# Side-chain preferences of a minibinder on a helical surface of aspartate kinase

The surface covered by the binder was formed mainly by two helices and an adjoining loop of a bacterial aspartate kinase. Alanine, valine and glycine made up its nonpolar centre, while aspartate and arginine lined the rim. An 86-residue minibinder lay across this patch with its second and third helices.

Target sequence: MAGATDLDTLLRDMEPVLRDGEYVFVVHLDPPASDGPDPAGPGGPGLPAEALVREDEGLTLVLRREVADARGLPYDFVAAWITLQVHSSLAAVGLTAAFAGALADAGISCNTVAGYHHDHLLVPVGDRDAALAVLRGLSRSGRVSASRDGGGTRTAARRSSSAGT

Starting binder sequence: GITLYELMDIAYEELKPYLPKEEDRERFKKARDLVKALYRKEELPLEALKNVAQEAFRAVVEPINPEVARKYIERIERVAEEEARQ

This is the structural model for those sequences.
Amino acid sequence: MAGATDLDTLLRDMEPVLRDGEYVFVVHLDPPASDGPDPAGPGGPGLPAEALVREDEGLTLVLRREVADARGLPYDFVAAWITLQVHSSLAAVGLTAAFAGALADAGISCNTVAGYHHDHLLVPVGDRDAALAVLRGLSRSGRVSASRDGGGTRTAARRSSSAGT
Amino acid sequence: GITLYELMDIAYEELKPYLPKEEDRERFKKARDLVKALYRKEELPLEALKNVAQEAFRAVVEPINPEVARKYIERIERVAEEEARQ
Repeated sequence: MAGATDLDTLLRDMEPVLRDGEYVFVVHLDPPASDGPDPAGPGGPGLPAEALVREDEGLTLVLRREVADARGLPYDFVAAWITLQVHSSLAAVGLTAAFAGALADAGISCNTVAGYHHDHLLVPVGDRDAALAVLRGLSRSGRVSASRDGGGTRTAARRSSSAGT
Repeated sequence: GITLYELMDIAYEELKPYLPKEEDRERFKKARDLVKALYRKEELPLEALKNVAQEAFRAVVEPINPEVARKYIERIERVAEEEARQ
């Protein structure tokens, strides 16, 4: 019960919040290697990145759309950014699977970014309202599964399942 | 009683006169189809589906007609509660 209760608590406290603006993924191929911090480089004041992942092919940057446009940087995916206000542990089990599963069932692409304090989701901007509805609906419900093989919860046997079925 | 799934199609037909702009009708159809798709998957408990439907309909209808939105949010609640008793 503790694990299911912990997940249910995390879901109820999830509190998805839409961050203003639109965001894009770009690739930065030529990081400056010879100098120290470069104010115009990735993540600096001249190219402020909201997220950065180093890959063999280069640096993946998540930028505000207007930043990418101002620098003429190409992209083909425009996202809305949703932050889950619950403080989650990188070691937590189940929360990411729960909301990503529900978004996938709704046909909504979901790109996650794990922050130190919060999980963040990047969804297609055209699916923003649908994604928020799913996340808020899950949060208000506090649970993600109708199945109870094994029946390990609630409720005392609970209620609707209680009598009969 | 009707199921939440059936209510989604009924709601579109009843709300269409309150959605004169084509873009609002498209937003409504997307909300309807979202709930129907999730319902067909049978992965979420009915309580969660009810809440998703209410959030999706609020997002589309409340900016246009708050009184109609409130009425349908209440209707979604009642339909889901009756379905849950089955």

All structures were predicted, and each statement about binding rests on a computed assessment of the interface rather than on measurement. Every variant was built from and compared with the current lead, initially the starting design, and all mutations were in the binder.

## 1. Leu34Tyr

Leu34, on binder helix 2, rested against target Ala106, Ala130 and Val134 and was replaced by tyrosine. The variant ranked far worse. No reliable binding arrangement emerged, suggesting that this nonpolar patch lacked room for an aromatic ring and its hydroxyl group.

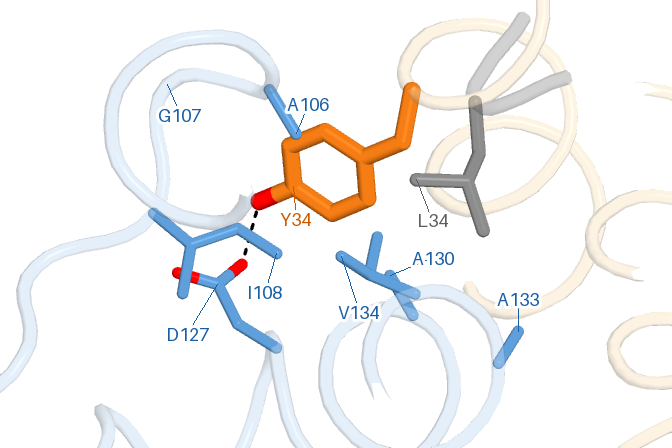
Leu34Tyr is shown with the old side chain in gray, the new one in orange and target residues, including Ala106, Ala130 and Val134, in blue. In every panel, a dashed line is a polar contact in that particular model; some don't hold up in repeat predictions, and the text doesn't count them.

## 2. Leu34Val

The same leucine, facing target Ala106, Ala130 and Val134, was shortened to valine. Predicted binding was greatly improved, and this variant became the current lead. The binder shifted, with Val34 keeping both alanine contacts and exchanging target Val134 for Ile108. Binder Lys30 gained a salt bridge to target Asp127 and a hydrogen bond to the Gly126 backbone, although binder Arg27 approached the similarly charged target Arg128. The smaller side chain probably let helix 2 settle within reach of the target loop.

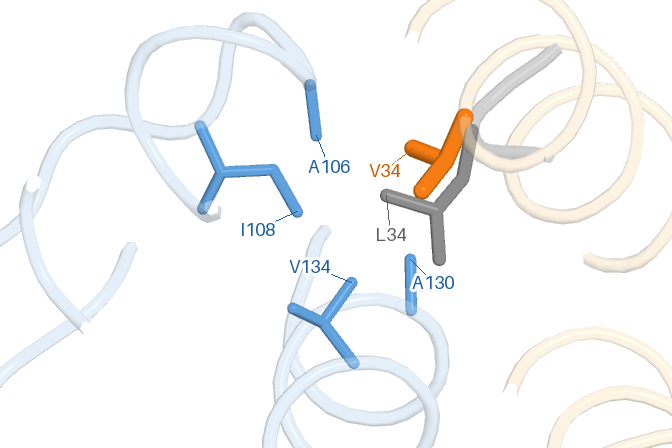
Leu34Val is shown near target Ala106, Ile108, Ala130 and Val134, with the old binder superimposed on the new pose.

## 3. Leu38Lys

One turn along helix 2, Leu38 contacted target Ala102, Asp105 and Ala106. Its mutation to lysine was predicted to be severely damaging. The binder could not be placed with confidence, perhaps because burying a charge beside two alanines cost more than pairing with the aspartate could repay.

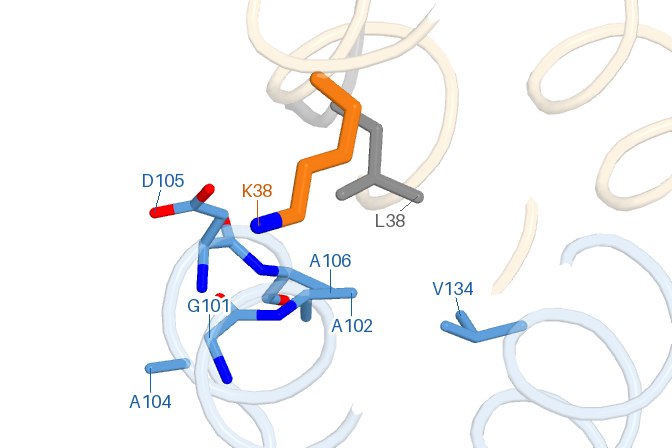
Leu38Lys is overlaid on the earlier pose beside target Ala102, Asp105 and Ala106.

## 4. Glu77Asn

Asparagine replaced Glu77, a helix 4 residue with no consistent target contact. Predicted binding was essentially unchanged, and the mutation was not retained. Asn77 likewise had no stable partner, so the lost charge presumably mattered little to the interface.

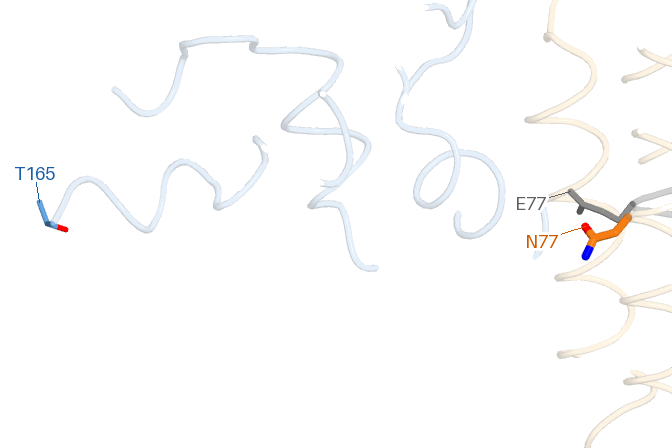
Glu77Asn is shown with target Thr165.

## 5. Leu38Val + Val60Met

This variant shortened Leu38, which met target Ala102, Asp105 and Ala106, and lengthened Val60 on helix 3, which met target Asp129. It ranked far below the current lead and yielded no dependable complex. Valine may have been too short to fill the leucine's place, or methionine too long for its site, but the two effects could not be separated.

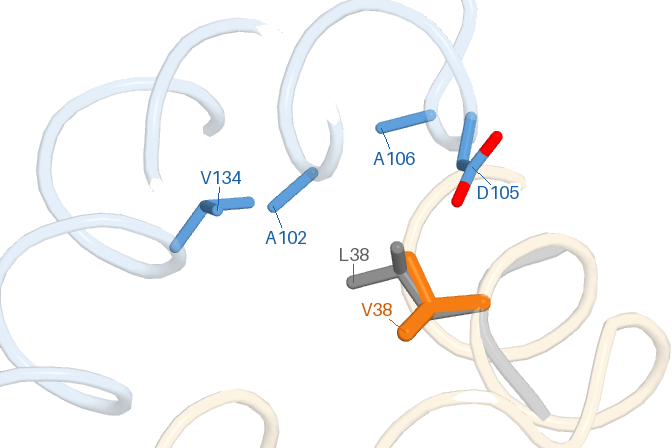
Leu38Val is overlaid on the earlier pose near target Ala102, Asp105, Ala106 and Val134.

## 6. Arg27Asn + Glu55Ile

Two charged binder residues were neutralized together. Arg27 had formed a salt bridge with target Asp129 while lying near Arg128, and Glu55 had lain against target Ala133, Arg136 and Arg140, pairing with the last. The combination was predicted to diminish binding sharply. No convincing pose remained, plausibly because two salt bridges were removed at once, though neither mutation could be blamed individually.

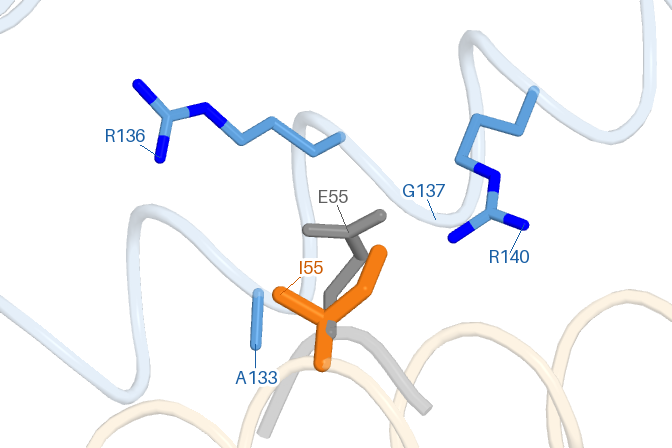
Glu55Ile is shown beside target Ala133, Arg136, Gly137 and Arg140.

## 7. Lys41Tyr + Val60Phe

Aromatic residues replaced Lys41, the salt-bridge partner of target Asp105, and Val60, which touched target Asp129. The variant ranked worse. In a shifted pose, Tyr41 met target Ala98 and Ala102, and Phe60 covered target Asp129, Ala130 and Ala133. Packing around binder Val34 also rearranged, and binder Lys30 lost its hydrogen bond to the target backbone. The added nonpolar contact apparently did not compensate for the polar interactions given up.

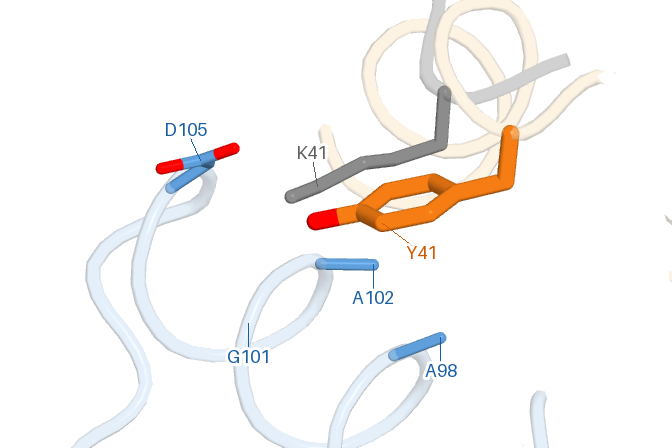
Lys41Tyr is shown near target Ala98, Ala102 and Asp105, with the old binder aligned to the new pose.

## 8. Glu55Arg

Arginine reversed the charge of Glu55, which lay against target Ala133 and Arg136 and paired with Arg140. Predicted binding was greatly reduced, and no well-defined complex was obtained. A positive side chain beside two target arginines would be expected to turn attraction into repulsion, and its greater bulk may have added to the penalty.

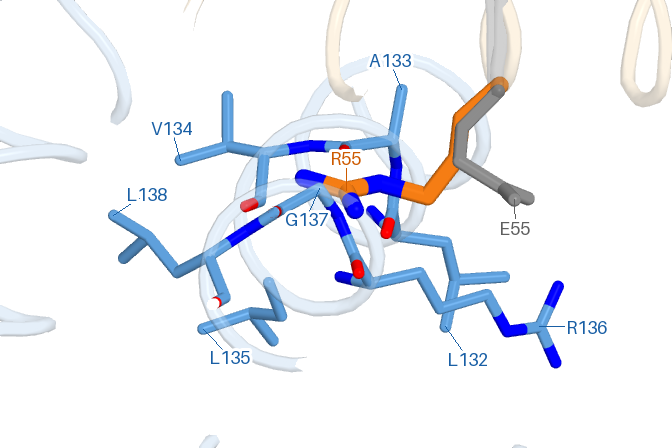
Glu55Arg is overlaid on the earlier pose near target Ala133, Arg136 and Gly137.

## 9. Ala37Asp + Glu47Ile

Both mutated residues had made only light contact, Ala37 with target Asp105 and Ala106, and Glu47 with target Ser141 and Val144. The pair was predicted to diminish binding. Asp37 still grazed the same residues, whereas Ile47 had no consistent partner. As the pose shifted, binder Lys41 lost its salt bridge and binder Lys50 approached target Arg140. A new carboxylate near target Asp105 may have been unfavorable, although its effect was not isolated.

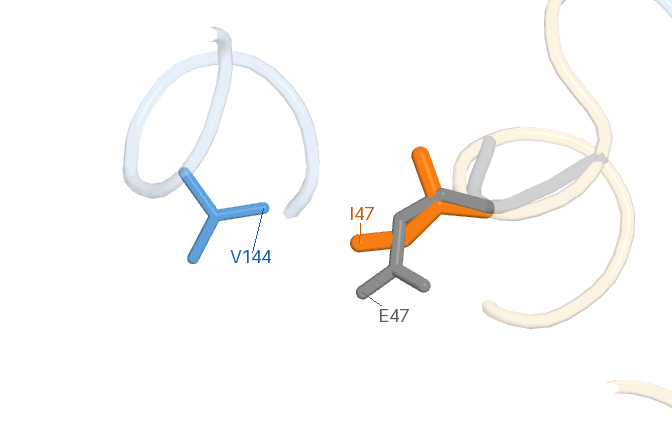
Glu47Ile is shown with target Val144, the old binder superimposed on the new pose.

## 10. Glu47Val + Val52Thr

Valine replaced Glu47, at the fringe of target Ser141 and Val144, while threonine replaced Val52, which sat against target Ala133, Val134 and Gly137. This variant ranked much worse. Val47 only brushed target Ser141, Thr52 lost contact with target Gly137, and the hydrogen bond from binder Lys30 disappeared. Because threonine resembles valine in shape, a hydroxyl on the nonpolar centre was a plausible cause, but Glu47Val may also have contributed.

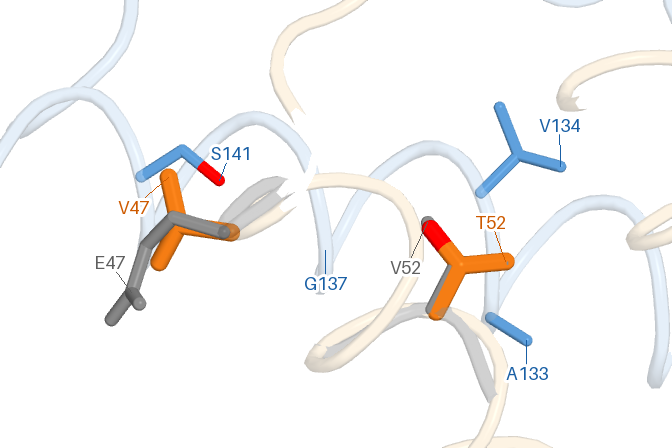
Glu47Val + Val52Thr is shown near target Ala133, Val134, Gly137 and Ser141, with the old binder aligned to the new pose.

## 11. Glu47Gln

Glu47, lightly touching target Ser141 and Val144, was changed to its neutral amide. The mutation was predicted to be tolerated, leaving the current lead in place. Gln47 kept only a marginal contact with target Ser141, suggesting that the negative charge was dispensable in this pose.

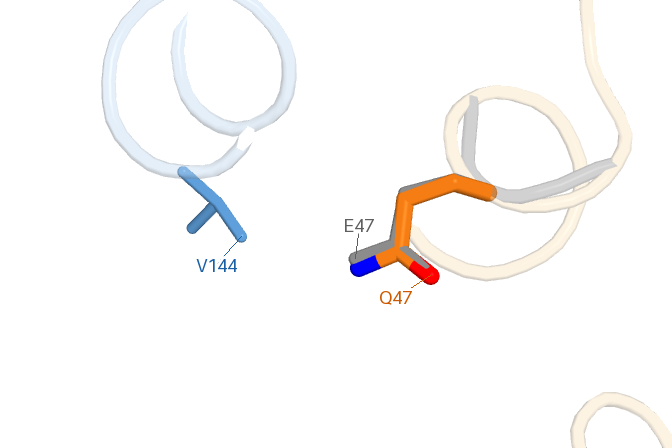
Glu47Gln is shown with target Val144, the old binder overlaid on the new pose.

## 12. Lys30Leu + Glu47Val

Lys30, which engaged target Asp127 and the Gly126 backbone, was mutated together with Glu47, which skimmed target Ser141 and Val144. Predicted binding was strongly reduced. Leu30 touched target Asp127 but could form neither polar interaction, Val47 grazed target Ser141, and binder Lys50 came close to target Arg140. Loss of the lysine's hold on the loop offered the simplest explanation, although valine at position 47 was never examined alone.

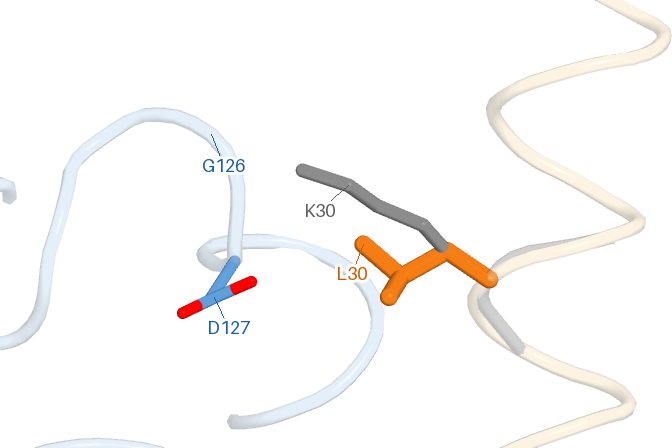
Lys30Leu is shown beside target Gly126 and Asp127, with the old binder aligned to the new pose.

## 13. Lys41Arg

Lys41, which lay against target Asp105 and paired with its charge, became arginine. The variant ranked about level with the current lead and was not carried forward. Arg41 preserved both interactions, while a shift brought binder Ala31 onto target Ala130 and binder Glu43 near the similarly charged target Asp105. Either basic residue appeared to suit this position.

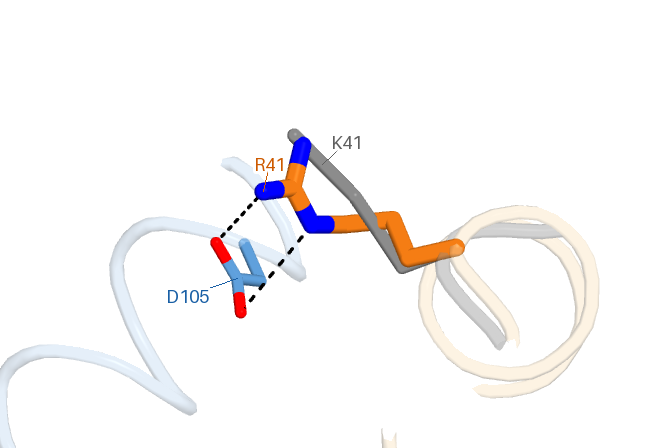
Lys41Arg is shown beside target Asp105, with the old binder superimposed on the new pose.

## 14. Asn51Phe + Ala59Ile

Larger nonpolar residues were introduced at two helix 3 positions. Asn51 had contacted target Gly137 and Arg140, with hydrogen bonds to Arg140 and Ser141, and Ala59 had touched target Asp129. The combination was predicted to be advantageous and became the current lead. In a shifted pose, Phe51 spread over target Gly137, Arg140, Ser141 and Val144, while Ile59 reached target Asp129, Leu132 and Ala133. Broader packing probably outweighed the loss of hydrogen bonds from binder Asn51 and Gln54 and of the contact made by binder Val60. The contribution of each mutation remained unresolved.

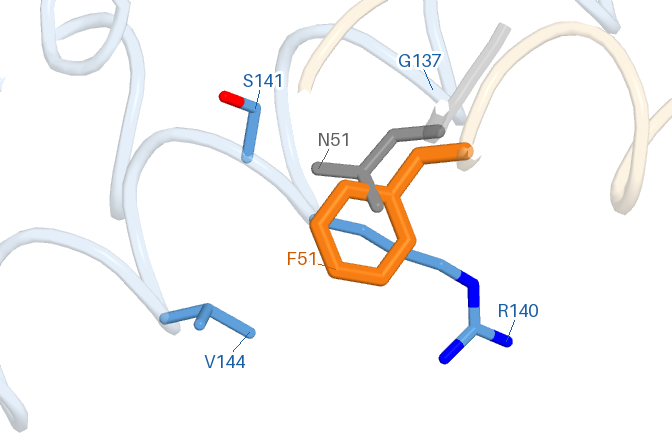
Asn51Phe is shown against target Gly137, Arg140, Ser141 and Val144.

## 15. Glu43Ala + Val52Phe

Alanine replaced Glu43, a loop residue in slight contact with target Asp105, and phenylalanine replaced Val52, seated on target Ala133, Val134 and Gly137. The variant ranked far worse and was set aside. It had no reliable pose, most likely because the ring crowded the centre of the interface, although an effect of Glu43Ala could not be excluded.

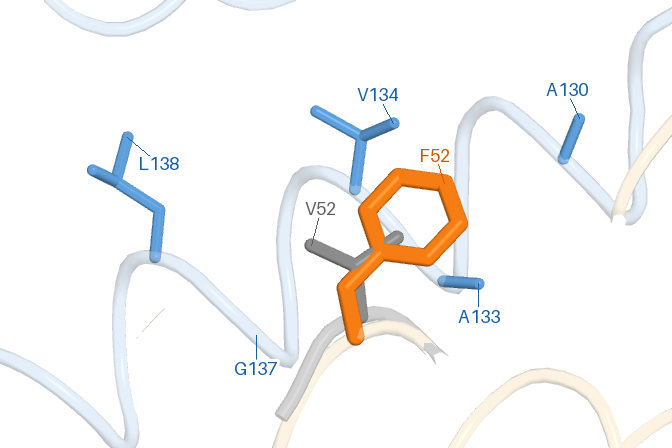
Val52Phe is shown near target Ala133, Val134, Gly137 and Leu138.

## The resulting design and the preferences of the target

The best design overall carried Leu34Val + Asn51Phe + Ala59Ile. It ranked far better than the starting design, and its interface was predicted with confidence.

Final binder sequence: GITLYELMDIAYEELKPYLPKEEDRERFKKARDVVKALYRKEELPLEALKFVAQEAFRIVVEPINPEVARKYIERIERVAEEEARQ

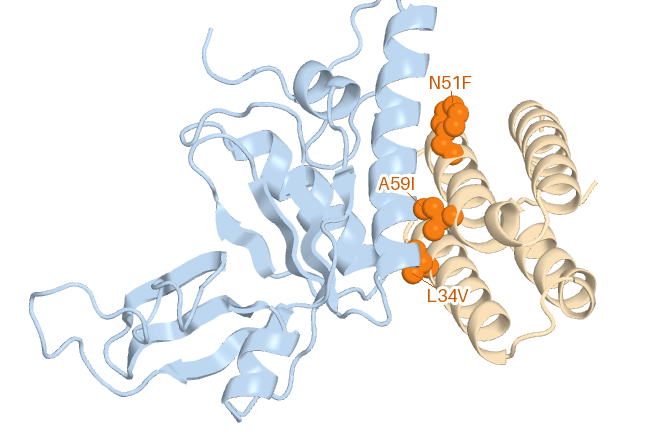
The final complex is shown with the target in pale blue, the binder in pale orange and the side chains that differ from the start as orange spheres.

At the centre, the predictions favored closely fitted nonpolar side chains: valine at binder position 34, with Leu38 and Val52 retained. Larger hydrophobic residues suited binder positions 51 and 59, at least as a pair, where they extended coverage along the target helix.

At the rim, they favored complementary charges, with binder Arg27, Lys30 and Glu55 facing target Asp129, Asp127 and Arg140, respectively, and lysine or arginine at binder position 41 beside target Asp105. Binder position 47 tolerated glutamine in an earlier lead, although its glutamate paired with target Arg148 in the final model.

Single mutations argued most directly against tyrosine at binder position 34 and positive charge at 38 or 55. Paired mutations suggested, less conclusively, avoiding a polar or bulky residue at 52, an acid at 37, and the exchange of rim salt bridges for nonpolar contacts.